Q: What surface does this nanobody cover on the pyocin activator protein PrtN?

A: Mainly a helical face and its neighbouring loop. Structures and outcomes here are computed, not measured, and judged at the interface.

Q: Here are the sequences, numbered sequentially rather than by an antibody scheme.

Target: MECTTLKTVFLLMAQYDARAVIPIEWVARDFFSHLTADNLVRKISAGAIALPLVRMEDSVRSAKGISLLDLAAYIDRRVEAARKECRQLTGQGGR

Starting nanobody: DVQLQASGGGSVQAGGSLRLSCVASQNILRIAAMGWYRQVPGSQRERVALIGLVSTDYAGSVEGRFTISRDNAKNSIYLQMNNLKPEDSAVYYCRANGGGVYWGQGTQVTVSS

Folding the sequences together gives this model.
């Protein structure tokens, strides 16, 4: 686990009271506010969002969530992508 | 920037097994998620399996038959495909999310009935 992912893990632990698996409704509310929880599940299952979905049981009615560790890594990659885009748009003479 | 090399495709009879490999050009511990996707002509790529740091997730059509795994020392992920069906025939692509989305070249899997 990379050092950057570890720092994000601690921030998420503080936000989510150290839960190992974050309920999908909270992930949608906090990181995908443009989606309902059902829409988020559909996008994950279709492969549009690269987050492994965790089911607590083998039932379709099972609670669903995202591992805190996988969410932390996902956040770091989105931040890294945004930083790369910012450097490209501002170039060497930019802001 | 991640380069991905997929291999292990081939032809097998229904009920057979194949193992796909994907080698990354960078330390895969720096990649949040990697996965396998497949595409038949005329269709969109569909997710087959995804592996994060701690969790795995499978398409319903392959669950119980396919297993995704990772070997950090070899910078590789694998897809073990058991009990193959003709419906599994496709070009299989490796994908990585590591500051961007990166795709490997496809490897053909053909399952004869």
């Amino acid at each position: 686990m990379e050092c950057t992912t570890l720092k994000t893990v601690f921030l998420l632990m503080a936000q989510y009271d150290a839960r190992a698996v974050i309920p999908i409704e909270w992930v949608a509310r906090d990181f995908f506010s443009h989606l309902t929880a059902d829409n988020l599940v559909r996008k994950i299952s279709a492969g549009a969002i690269a987050l492994p979905l965790v089911r607590m049981e083998d039932s379709v009615r099972s609670a669903k969530g995202i591992s805190l560790l996988d969410l932390a890594a996902y956040i770091d990659r989105r931040v890294e992508a945004a930083r790369k885009e910012c450097r490209q748009l501002t170039g060497q003479g930019g802001r | 920037d991640v380069q991905l090399q997929a291999s292990g495709g081939g032809s097998v009879q229904a009920g057979g097994s194949l193992r796909l490999s994907c080698v990354a050009s960078q330390n895969i511990l720096r990649i949040a998620a990697m996965g396998w996707y497949r595409q038949v002509p005329g269709s969109q790529r569909e997710r087959v399996a995804l592996i994060g740091l701690v969790s795995t997730d499978y398409a319903g059509s392959v669950e119980g038959r396919f297993t995704i795994s990772r070997d950090n020392a070899k910078n590789s992920i694998y897809l073990q495909m058991n009990n193959l069906k003709p419906e599994d025939s496709a070009v299989y692509y490796c994908r990585a999310n590591g500051g961007g989305v990166y795709w490997g070249q496809g490897t053909q899997v053909t399952v004869s009935s």

Tell me what L29G/R30S/G99T does to predicted affinity for the target.

A: Predicted affinity rises, so this becomes the running best. In CDR3, threonine 99 rests against target E80, which glycine only grazed, and may supply useful surface. The CDR1 replacements give up contact with target E2. Binder D1 also loses its salt bridge to target K84, and binder E63 nears the like-charged target D58. No single replacement can claim the gain.

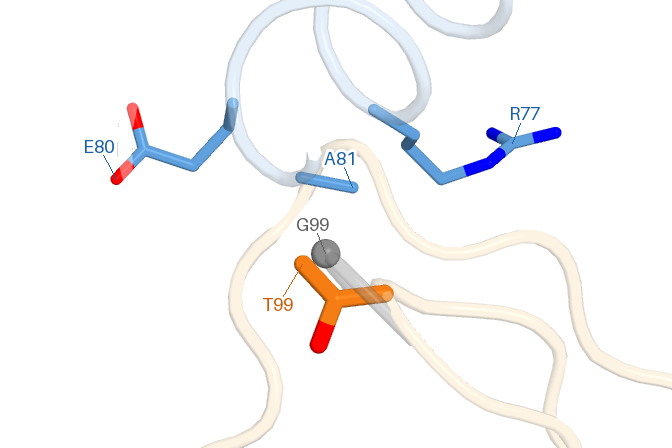
G99T beside target R77, E80 and A81, with the old side chain gray, the new orange and target residues blue. These views use one predicted model apiece and draw its polar contacts as dashes; the discussion ignores those that don't recur across predictions.

Q: Is G52N/V54I predicted to bind less well than the running best?

A: Yes, far weaker binding is predicted, with no reliable pose. In CDR2, G52 lay near target P52 and D70, while V54 touched target L69 and hydrogen-bonded through its backbone to D70. Larger residues may not fit there.

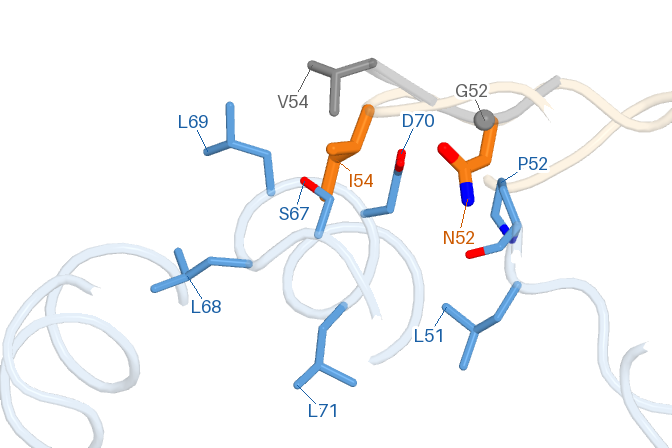
G52N/V54I laid onto the earlier pose, near target P52, L69 and D70.

Q: I'm tempted to drop T56A/N97D. Would I miss a better predicted binder?

A: Yes, it is predicted to bind better and becomes the running best. Position 56 still skims target P52 and L53. Position 97 keeps its contact with target A50 and its backbone hydrogen bond to R77, while binder R95 loses its bond to target G47. Aspartate might suit the positive R77 nearby, but the contacts don't explain the gain.

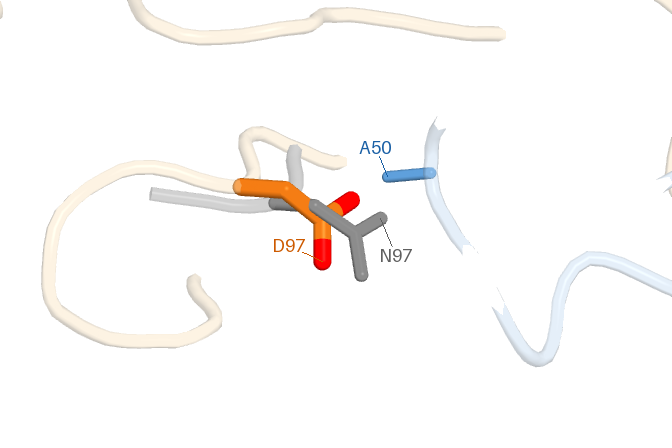
N97D beside target A50.

Q: Should G52Y/V54Y/T99S be considered a downgrade?

A: Yes, a large predicted downgrade, without a trustworthy pose. Two bulky rings plausibly crowd CDR2 where it met target L69 and D70. Serine also removes a methyl from the residue that touched target E80.

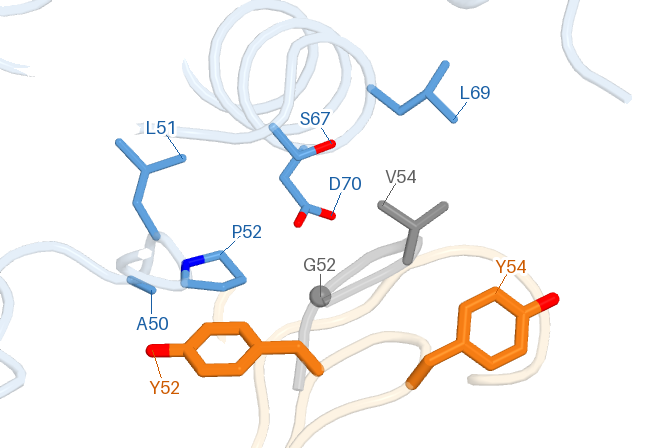
G52Y/V54Y near target P52, L69 and D70.

Q: Would you expect L53A/D57S to destabilise the complex?

A: Yes, the modelled complex is much less stable. Alanine 53 keeps the backbone bond to target D70 but loses leucine's nonpolar contact with L69. Serine 57 still touches target P52 but loses target L53, including the hydrogen bond to its backbone. Both side chains seem too short.

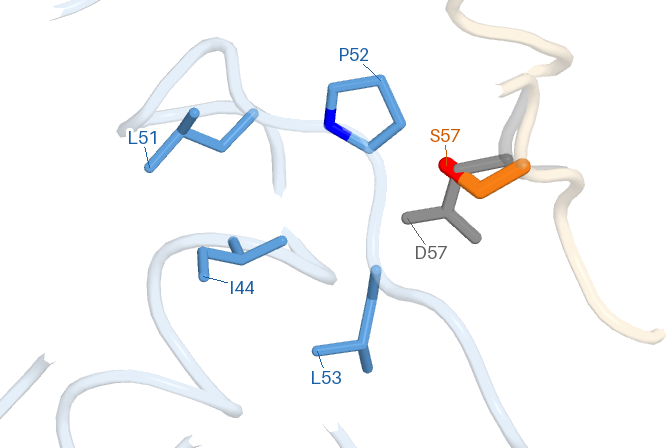
D57S beside target P52 and L53.

Q: What does S30T/D57E do to computed affinity?

A: It lowers predicted affinity sharply. Threonine 30 brushes target M1 as well as E2, and glutamate 57 retains aspartate's contacts and hydrogen bond. The longer acid might hold them under strain, but the contacts show no clear cause.

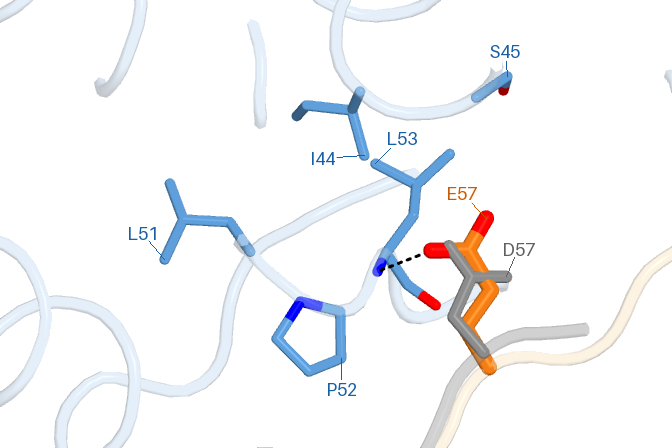
D57E beside target P52 and L53.

Q: Is weaker binding predicted for S30N/G98S?

A: Yes, much weaker binding is predicted. Positions 30 and 98 still only graze target E2 and R77, respectively. However, binder I31 loses its contacts with target A73 and R77, including a backbone hydrogen bond, while binder A32 meets R77 instead. That suggests an unhelpful shift in CDR1.

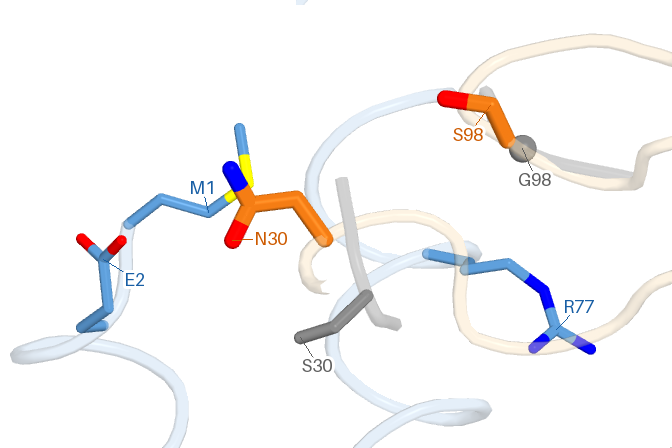
S30N/G98S near target M1, E2 and R77.

Q: If I drop G29L/T99G, do I miss a better predicted binder?

A: No, predicted binding declines with these two starting residues restored. Leucine 29 finds no lasting contact, and glycine gives up threonine's hold on target E80. Binder I31 stops nestling against target A73 and R77, and binder L53 moves from target L69 to A73. This supports keeping G29 and T99 as a pair.

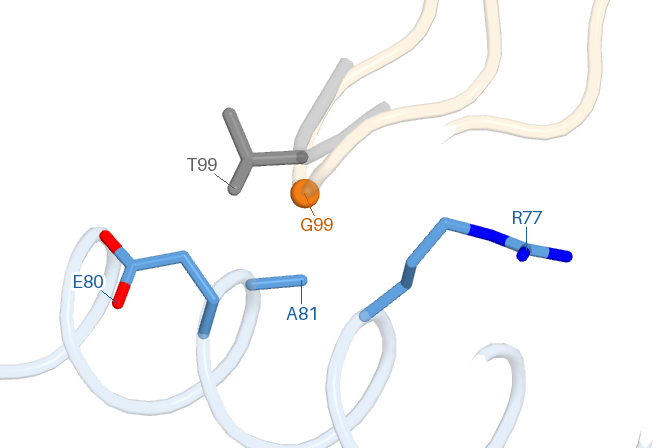
T99G beside target R77, E80 and A81.

Q: Is L50P/L53M/T99Y a downgrade from the running best?

A: Yes, a severe one in the predictions, which find no dependable pose. Binder L50 covered target A50, L51 and P52, and proline could distort its strand. Methionine and tyrosine also reshape the residues that met target L69 and E80, so the cause stays open.

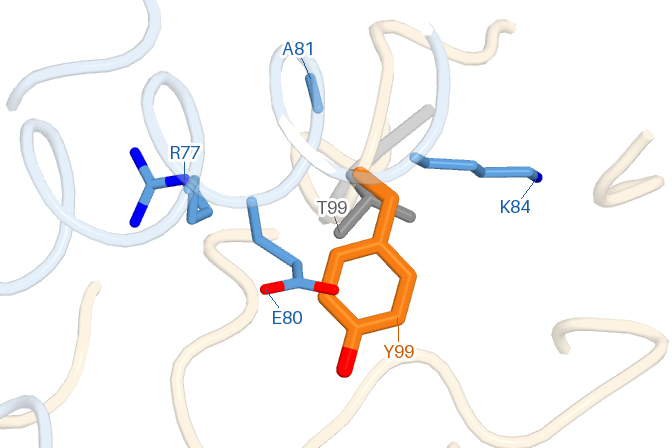
T99Y near target R77, E80, A81 and K84.

Q: Would you expect L50M/S55Y to destabilise the complex?

A: Yes, it is predicted to be greatly destabilised, and the pose is uncertain. Binder S55 sat against target P52 and bonded to D70 through both backbone and side chain. Tyrosine probably cannot place its hydroxyl so close, though flexible methionine may also cover the target's A50 patch less well.

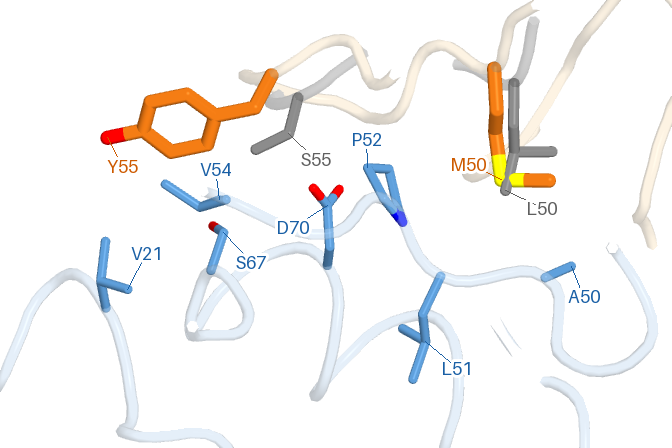
L50M/S55Y near target A50, L51, P52 and D70.

Q: Tell me what D57S/T99A does to modelled affinity.

A: Predicted affinity falls steeply. Alanine 99 still touches target E80, whereas serine 57 again loses its contact and hydrogen bond with target L53. That repeated loss points toward position 57, without isolating it.

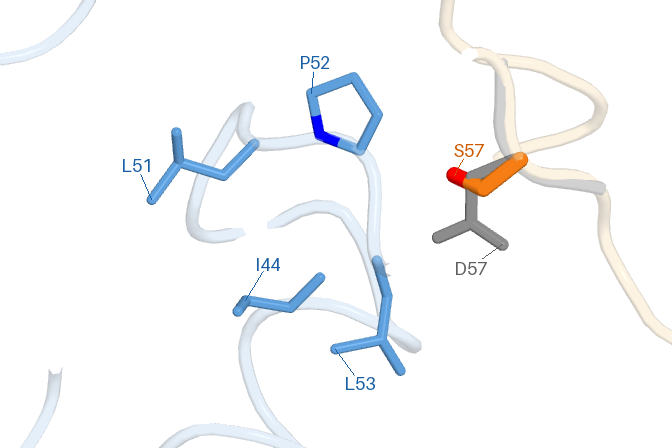
D57S beside target P52 and L53.

Q: Is S55G/A56S expected to bind less well?

A: Yes, weaker binding is expected. Glycine 55 keeps the backbone bond to target D70 but loses serine's hydroxyl bond and its contact with P52, a plausible cost. Position 56 remains at the fringe of the interface.

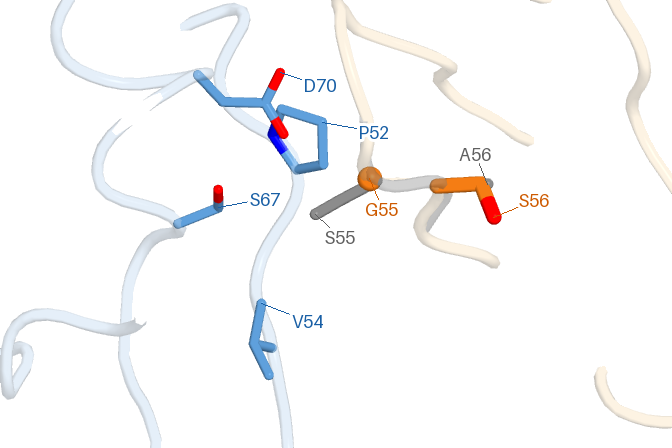
S55G/A56S near target P52 and D70.

Q: Would dropping G29L/A56S/T99G mean missing a better predicted binder?

A: No, predicted binding declines heavily. As with G29L/T99G, the hold on target E80 goes and binder I31 loses target A73 and R77, now including its backbone bond. The only added replacement is A56S, so alanine seems preferable in this setting, although position 56's own slight contacts don't show why.

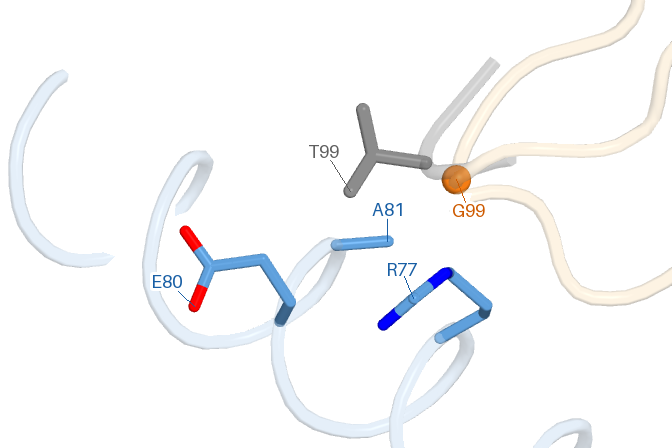
T99G beside target R77, E80 and A81.

Q: Does D97I/T99V count as a downgrade?

A: Yes, a major predicted downgrade, with no convincing pose. Binder D97 contacted target A50 and R77, and T99 contacted E80. Two nonpolar replacements may suit this charged stretch of helix poorly.

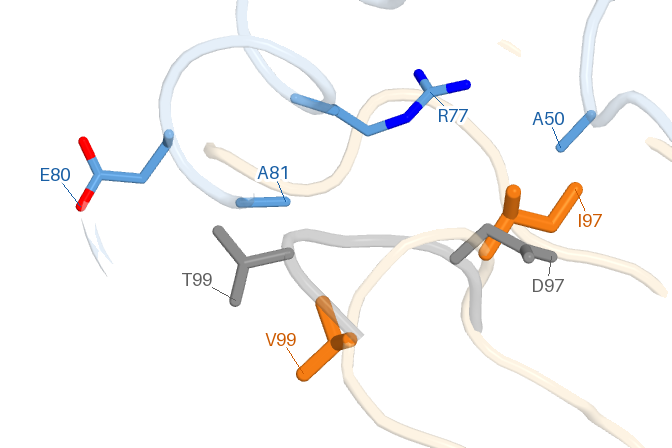
D97I/T99V laid onto the earlier pose, near target A50, R77, E80 and A81.

Q: Would you expect L50I/G98Y to destabilise the complex?

A: No, it is predicted to be stabilised, making this the running best. Isoleucine 50 keeps leucine's contacts with target A50, L51 and P52. Tyrosine 98 lies against target R77, which glycine hardly reached, and aromatic rings often pair well with arginine. Binder R95 regains its bond to the target G47 backbone, and T99 adds target A81. The ring is an appealing explanation, but the two replacements share the credit.

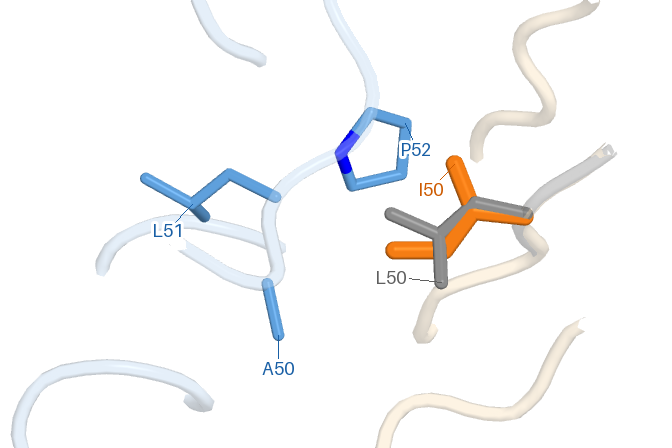
L50I beside target A50, L51 and P52.

Q: What does L53I/R95N do to computed affinity?

A: It lowers predicted affinity greatly. Isoleucine 53 touches target D70 and A73 as well as L69, but asparagine 95 loses arginine's bond to target G47, probably for lack of reach. Binder R47 also loses its bond to target I44, I50 loses target L51, and I31 loses target T5.

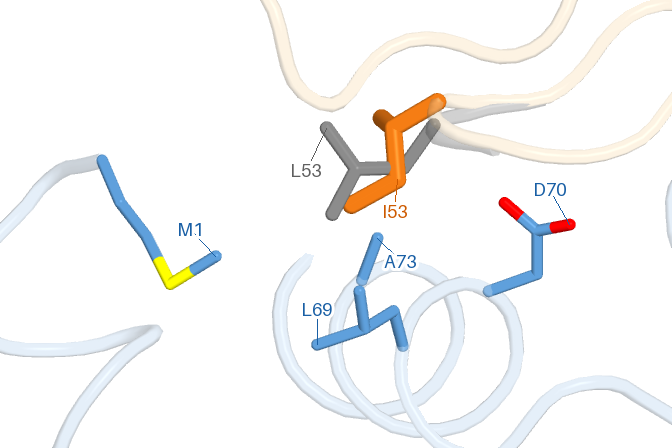
L53I beside target L69, D70 and A73.

Q: Which design is best overall?

A: The one carrying L29G/R30S/L50I/T56A/N97D/G98Y/G99T. It is predicted to bind far better than the start, with a confidently modelled interface.

Final nanobody: DVQLQASGGGSVQAGGSLRLSCVASQNIGSIAAMGWYRQVPGSQRERVAIIGLVSADYAGSVEGRFTISRDNAKNSIYLQMNNLKPEDSAVYYCRADYTGVYWGQGTQVTVSS

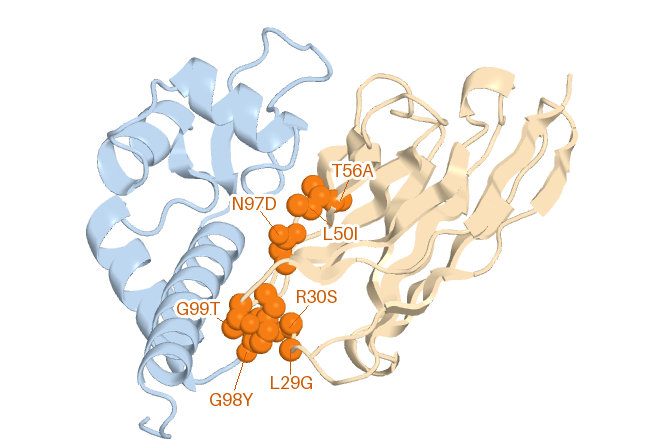
The whole final complex, target pale blue and binder pale orange, with side chains that differ from the start as orange spheres.

Q: What does this target want from a binder?

A: The predictions favor a compact CDR2. The backbone of binder residues 53 to 55 and the S55 hydroxyl bond to target D70, while binder L53 and V54 cover target L69. A branched nonpolar residue at binder 50 covers target A50, L51 and P52. Binder D57 bonds to the target L53 backbone and forms a salt bridge with target R55. Long arginines at binder 47 and 95 reach the backbone of target I44 and G47.

Along the helix, the predictions favor binder I31 against target A73 and R77, with D97 and Y98 also at R77 and T99 against E80 and A81. They disfavor mutants that add bulk at binder 52, 54 or 55, replace D57, shorten R95, make 97 and 99 both nonpolar, or dislodge I31. Since replacements came in groups, these single-position preferences remain inferences.